The surface this binder covers runs from an arginine-bearing loop, across a largely nonpolar patch, to the exposed edge of a strand. It belongs to Cys-tRNA(Pro)/Cys-tRNA(Cys) deacylase from Alphaproteobacteria, and the binder, a 90-residue minibinder, lays two helices against it.

Target sequence: MQDTSATLTLDALGISYERHVYDYDPSAGKLGVAAAAALGLSPDHVLKTLMVQIDGRPACVVLPADRELDFARVAQAFGGRKAKMLSRPDAEQRTGYRIGGVSPFGQRSAVPTAFEQCGMDGPPVVINGGHQGLLIELSPQDALTATGGLVADLVKPL

Starting binder sequence: SKIKELKAELKALKAEQAEAQKPPAKLWVKNLKKEEKIEKLKDSEKKEEKLAALNAKFIAKMFVLAQPFTAVRKKIDKVMKQIREEEAKL

This is the structural model for those sequences.
């Protein structure tokens, strides 16, 4: 797998990570869950990267692939009032990635990033590496360092 | 009661967290204005170089500014767990 903006960014920071390459299926329902299944990984170990807007300002959220955002919690995490999904064209233009390959690392225009708390208190996390079919595995602390991210409650309660 | 004391502590921690959001929010607004100016440049190579430099500075500053928010969040989690445990005794 060739380098991406995400892997180049992590390399420049001296961050260790593992690459996981899988056959990307754009027809799968939940892409992050499908990626975990293809790699034989627990879906609570694999995080998905979503672009949102908070009162019209773009931000990034990273959460377990099998969980759903609570938009009120997302707005609170960024100190705003209203959160919603960023449109797919805006997400691609701002990040420089294609949908299905959006990484929180190395985005073309940096935005505030928040990580869901329940995905960050343990073993290495698996996050999109900036290309469809590419995941990267790294320490939670390194993911925070590489994004300037905060840890918050972002997901709907179980 | 202990539950009442814990809920008061939770309220104070939530207020502390709200204050911890303000410095990151101010940096966010400033970064968007700088980005807007850079996006008006015609030389695409210079534009991308300036965006990369801006991004690196933003990320480094946000890493520092996000730490108080994350620290208060951990305290909130602990107090909320304690409240759930005390309520379960009733």
């Amino acid at each position: 797998m060739q380098d991406t903006s995400a892997t180049l960014t992590l390399d420049a920071l001296g961050i260790s990570y593992e690459r996981h390459v899988y056959d990307y299926d754009p027809s799968a329902g939940k892409l992050g869950v499908a990626a975990a299944a293809a790699l034989g990984l627990s879906p609570d170990h694999v995080l998905k990267t979503l672009m949102v807007q908070i009162d019209g300002r773009p931000a990034c959220v990273v959460l377990p692939a099998d969980r759903e955002l609570d938009f009120a919690r997302v707005a609170q995490a960024f100190g705003g009032r209203k959160a919603k999904m960023l449109s797919r064209p805006d997400a691609e233009q701002r990040t420089g990635y294609r949908i299905g390959g959006v990484s929180p690392f190395g985005q073309r225009s940096a935005v505030p990033t928040a990580f869901e708390q329940c995905g960050m208190d343990g073993p290495p996390v698996v996050i999109n590496g900036g290309h469809q079919g590419l995941l990267i595995e790294l320490s939670p602390q390194d993911a925070l360092t590489a994004t300037g991210g905060l840890v918050a409650d972002l997901v709907k309660p179980l | 009661s202990k539950i009442k004391e814990l809920k008061a502590e939770l309220k104070a921690l939530k207020a502390e967290q709200a204050e911890a959001q303000k410095p990151p929010a101010k940096l966010w607004v400033k970064n968007l204005k700088k980005e807007e100016k850079i996006e008006k440049l015609k030389d695409s190579e210079k534009k991308e170089e300036k965006l990369a430099a801006l991004n690196a500075k933003f990320i480094a500053k946000m890493f520092v500014l996000a730490q108080p928010f994350t620290a208060v969040r951990k305290k909130i989690d602990k107090v909320m767990k304690q409240i759930r445990e005390e309520e379960a005794k009733l």

All structures and binding effects here come from computational prediction rather than measurement. Each variant changes the binder and is compared with the current lead it is made from, initially the starting design.

Q: Binder Q21, in helix 1, hydrogen-bonds to the backbone of target Q76. Would Q21Y count as an affinity-maturing change?

A: No, predicted affinity stays flat, and Q21 is kept. The tyrosine rests against target F78, G79 and L150, while binder R73 gains contact with target A152 but loses its salt bridge to D153. The gains and losses may cancel.

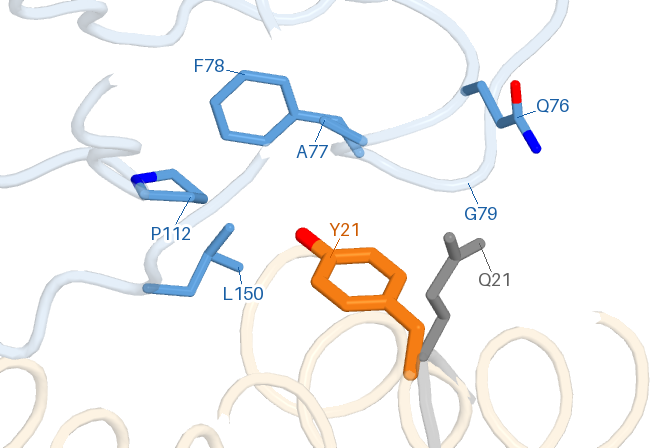
Q21Y beside target Q76, F78, G79 and L150, with the old side chain gray, the new one orange and target residues blue. Only one of the repeated predictions is pictured each time, with dashes for its possible hydrogen bonds; only those that persist from model to model count as bonds in the text.

Q: Binder E35, in helix 1, forms a salt bridge with target R94. With E35Q, would the binder hold on more firmly?

A: Yes, a firmer hold is predicted, and this variant becomes the current lead. Q35 lies against target S109 and hydrogen-bonds to the backbone of A110, as binder N31 now does too. Unlike glutamate, glutamine can donate a hydrogen bond, which may suit this loop.

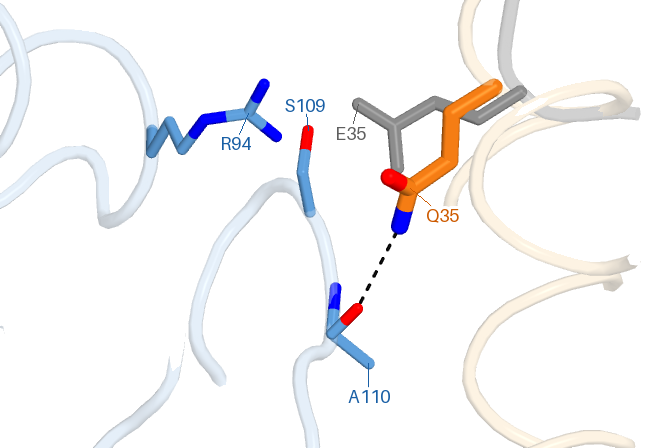
E35Q with target R94, S109 and A110.

Q: Binder V29, in helix 1, touches target R57, while binder N55, in helix 2, hydrogen-bonds to the target backbone at Q107, R108 and A110. Does V29W/N55T show enhanced affinity over the current lead?

A: No, predicted affinity is greatly diminished, and both changes are dropped. The binder shifts: its W29 reaches target R57, F78 and P112, its W28 loses contacts with target I54, R57 and P58, and its T55 only grazes target A110. Lost loop bonds or competition between the tryptophans could be responsible.

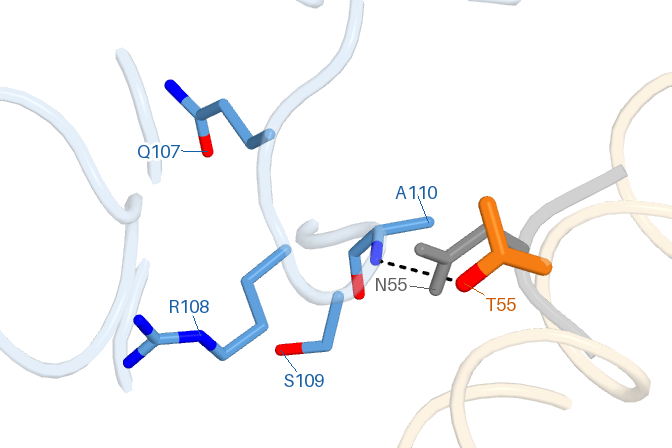
N55T beside target Q107, R108, S109 and A110.

Q: Binder W28, in helix 1, nestles among target I54, R57, A59, F78 and P112 and hydrogen-bonds to the backbone of P58. True or false: W28K binds less tightly than the current lead.

A: True, it is predicted to bind far less tightly, so W28 stays. The variant cannot be placed reliably on the target, leaving its contacts unknown. A flexible, charged lysine is probably a poor substitute for a broad ring in this mostly nonpolar site.

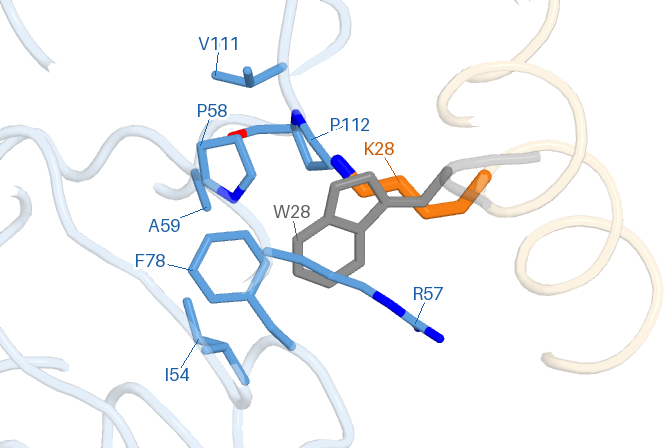
W28K laid onto the earlier design's pose, among target I54, R57, P58, A59, F78 and P112.

Q: Binder T70, in helix 2, touches target V151 and hydrogen-bonds to its backbone. Would T70N be worth keeping for binding?

A: Yes, modelled binding improves, and T70N joins E35Q in the current lead. N70 hydrogen-bonds to the target backbone at G149 and V151 and lies against L150 and V151. The amide seems to fit the strand edge well enough to outweigh binder F63 and A66 losing touch with target L144 and L150, respectively.

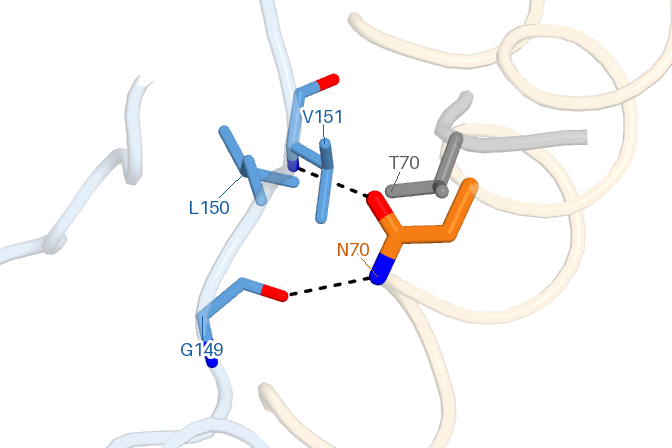
T70N with target G149, L150 and V151.

Q: Binder N70 now bonds to the backbone of target G149 and V151. Would N70W mature affinity?

A: No, it sharply erodes predicted affinity, and N70 remains. The tryptophan contacts target A114, L150 and A152 but makes none of those backbone bonds. Other contacts rearrange, with binder Q21 losing its bond to target Q76. Bulk apparently cannot replace hydrogen bonding here.

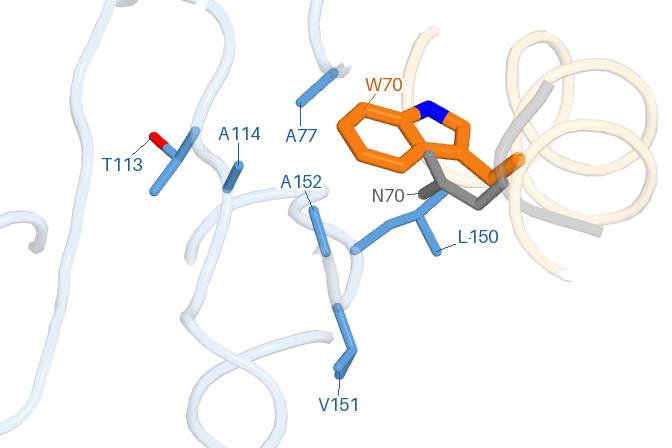
N70W near target A114, L150, V151 and A152, with the old binder laid onto the new pose.

Q: Binder Q35 touches target S109 and bonds to the backbone of A110. Would the reversal Q35E give a firmer hold?

A: No, the computed hold is about as firm as before, and Q35 stays. The salt bridge to target R94 returns, while binder positions 31 and 35 lose their bonds to target A110. The contacts do not explain why this exchange matters before T70N but not after, so glutamine's advantage is uncertain.

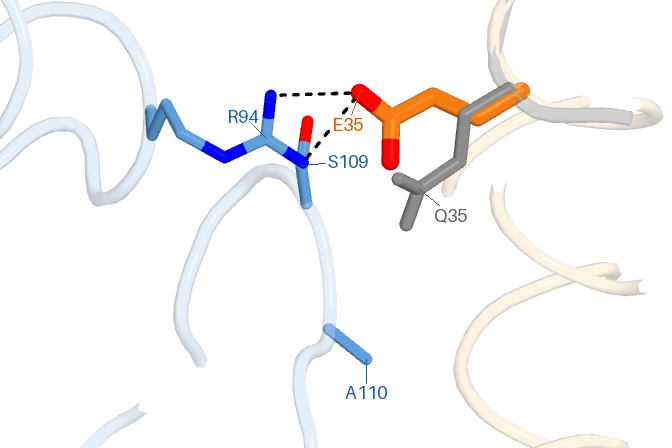
Q35E with target R94, S109 and A110.

Q: Binder F63, in helix 2, leans on target T145. Does F63H enhance affinity over the current lead?

A: No, predicted affinity is comparable, and F63 is retained. Histidine meets the same threonine, suggesting that a smaller, more polar ring serves equally well.

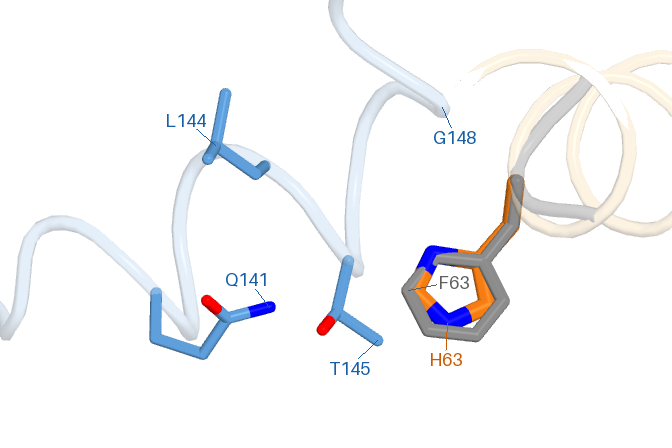
F63H near target Q141, L144, T145 and G148.

Q: Binder L32, in helix 1, sits against target R57 and P58. True or false: L32F binds less tightly than the current lead.

A: False; modelled binding is roughly equal, and L32 stays. Phenylalanine covers the same residues, while binder W28 and N31 lose their bonds to the target backbone. The larger ring finds no new partner, which may be why it adds nothing.

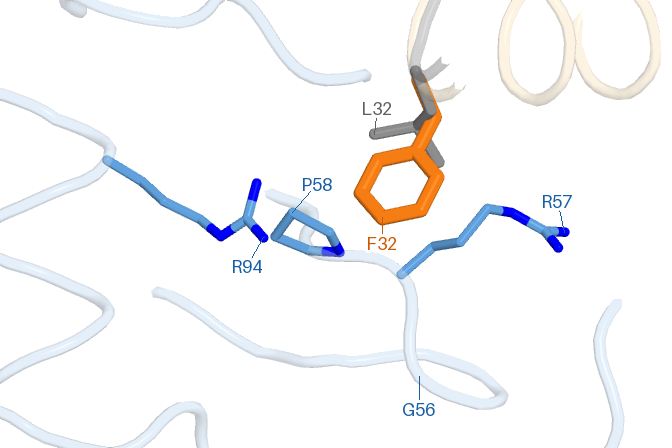
L32F near target G56, R57, P58 and R94.

Q: Binder V29 touches target R57, and binder N70 bonds to the backbone of target G149 and V151. Would V29Y/N70V be worth adopting?

A: No, predicted binding declines steeply, and neither change is kept. Y29 still touches target R57, but V70 retains only contact with target L150, and contacts elsewhere rearrange much as with N70W. Valine's inability to form side-chain hydrogen bonds is a plausible cause, though V29Y may contribute.

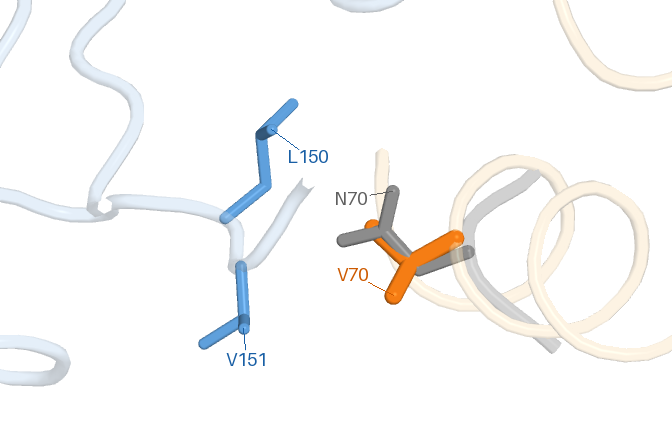
N70V beside target L150 and V151, with the old binder laid onto the new pose.

Q: Binder N31, in helix 1, hydrogen-bonds to the backbone of target A110. Is N31H an affinity-maturing change?

A: No, computed affinity is level, so N31 remains. Histidine keeps the bond and also presses against target A110, while contacts are both gained and lost elsewhere. Either polar side chain seems able to fill this role.

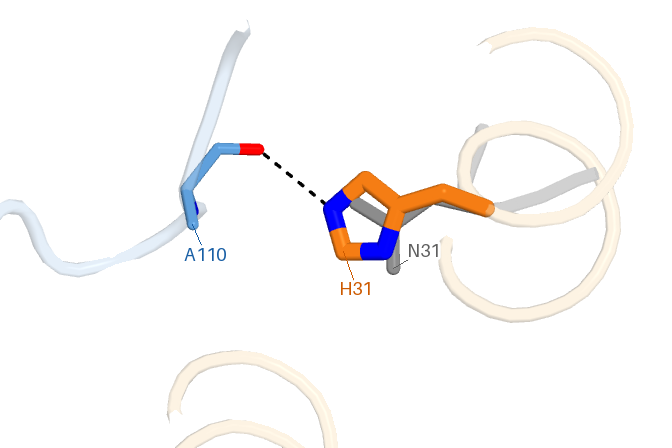
N31H beside target A110.

Q: Binder D77, in helix 2, only brushes target Q117. Would D77S make the binder hold on more firmly?

A: No, the predicted hold is much the same, and D77 is kept. Serine hydrogen-bonds to target Q117, but a bond at the rim of an interface may be worth little more than the bonds to water it replaces.

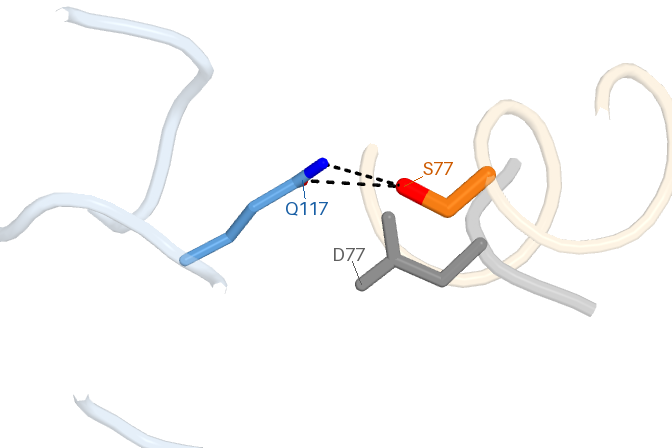
D77S beside target Q117.

Q: In helix 2, binder N55 bonds to the backbone of target Q107, R108 and A110, and binder I59 touches target T147. Does N55E/I59T show enhanced affinity?

A: No, predicted affinity is severely diminished, and the current lead stands. No dependable bound arrangement emerges. Glutamate cannot donate hydrogen bonds as asparagine does, and the earlier threonine may be too short to make them. That points toward N55, although neither variant changes it alone.

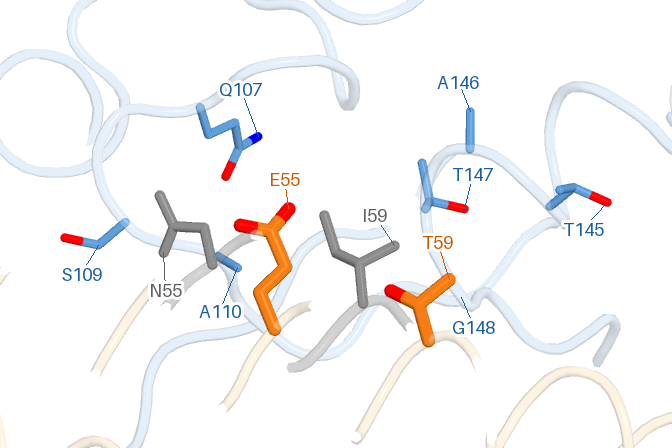
N55E/I59T near target Q107, S109, A110 and T147.

Q: Binder A66, in helix 2, makes only glancing contact with target G148, G149 and L150. True or false: A66S binds less tightly than the current lead.

A: False; the two are predicted to bind about equally, and A66 stays. Serine is just as loosely engaged with those residues, so its hydroxyl apparently has little to do.

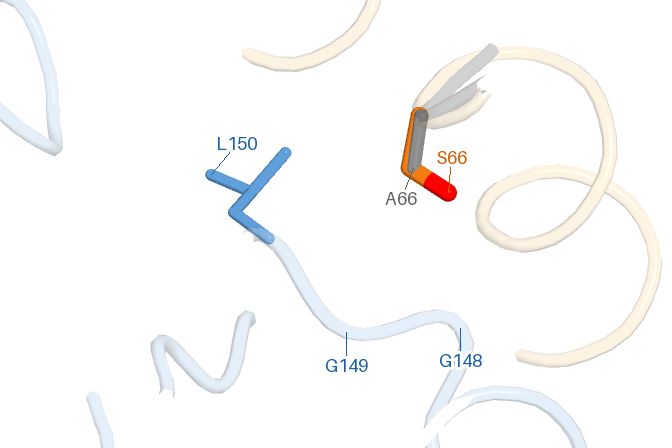
A66S near target G148, G149 and L150.

Q: Binder E48, in helix 2, lies against target R108 and forms a salt bridge with it. Would E48P be worth keeping for binding?

A: Not especially; modelled binding barely changes, and E48 remains. Proline makes no lasting contact with the target, suggesting that the salt bridge is dispensable.

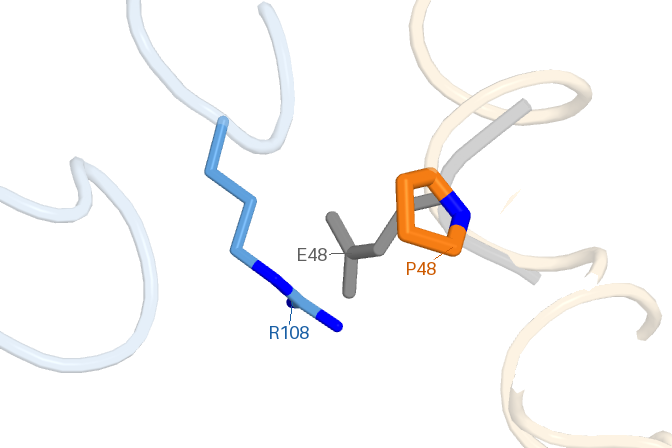
E48P with target R108.

Q: Binder Q21 bonds to the backbone of target Q76 and touches G79. Binder R73, in helix 2, touches target V151 and forms a salt bridge with D153. Would Q21F/R73Q mature affinity?

A: Yes, predicted affinity rises, and both changes enter the current lead. F21 settles against target F78, G79 and L150, while Q73 contacts target V151 and A152 and hydrogen-bonds to D153. Binder D77 also gains contact with target Q117. Burying nonpolar surface may help, but Q21Y reaches the same residues without benefit, and neither change can be credited alone.

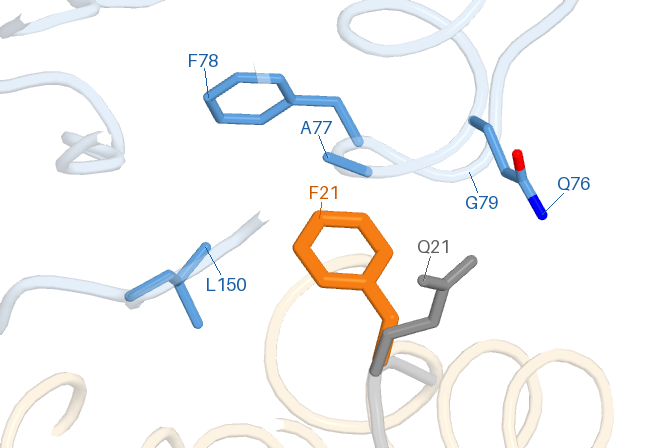
Q21F beside target Q76, F78, G79 and L150.

Q: Binder E48 pairs with target R108, and binder F63 rests on target T145. Does E48K/F63I show enhanced affinity over the current lead?

A: No, computed affinity is comparable, and neither change is carried forward. K48 has no stable target contact, while I63 still touches target T145. Binder W28 and M62 gain packing against target P58 and L150, respectively. As with E48P and F63H, both positions appear tolerant.

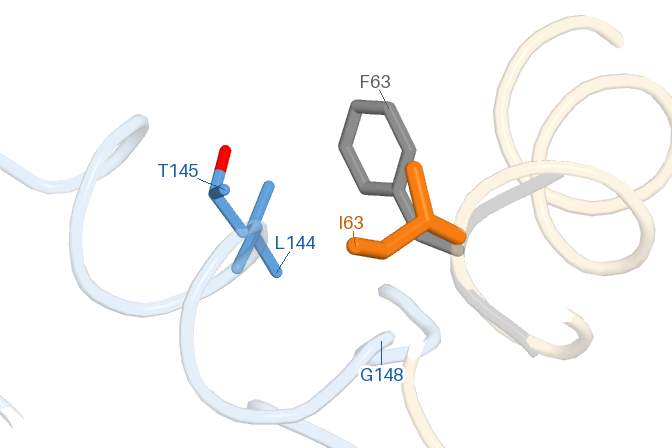
F63I near target L144, T145 and G148.

The best design overall carries Q21F/E35Q/T70N/R73Q and is predicted to bind far better than the start.

Final binder sequence: SKIKELKAELKALKAEQAEAFKPPAKLWVKNLKKQEKIEKLKDSEKKEEKLAALNAKFIAKMFVLAQPFNAVQKKIDKVMKQIREEEAKL

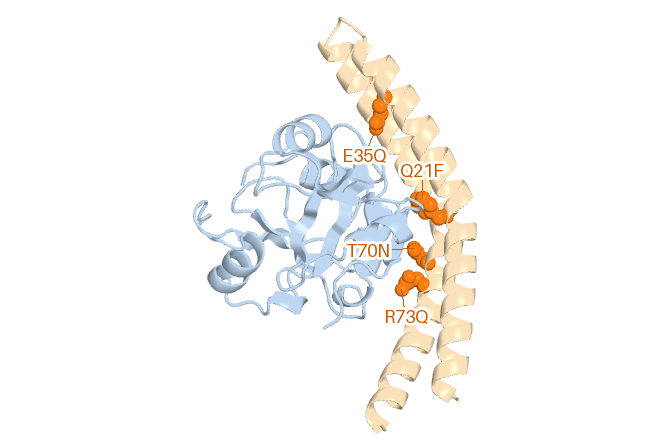
The final complex, with the target pale blue, the binder pale orange and the side chains of Q21F/E35Q/T70N/R73Q as orange spheres.

Against this target, the predictions favor nonpolar packing flanked by neutral amides that bond to exposed backbone. The binder's large aromatic W28 fills the site around target I54, A59, F78 and P112. Asparagine is favored at binder position 70, facing target G149 and V151, and probably at 55, facing the target loop from Q107 to A110. Binder F21 and Q73 are favored as a pair, and Q35 more tentatively. Binder F58, M62 and F69 add nonpolar contacts, though no variant tests them.

Binder positions 31, 32, 48, 63, 66 and 77 accept the substitutions tried with little predicted effect. The predictions argue against lysine at 28, against giving up the backbone bonds of 70 for bulk or nonpolar contact, and, on the evidence of paired changes only, against replacing N55 or placing a large aromatic at 29.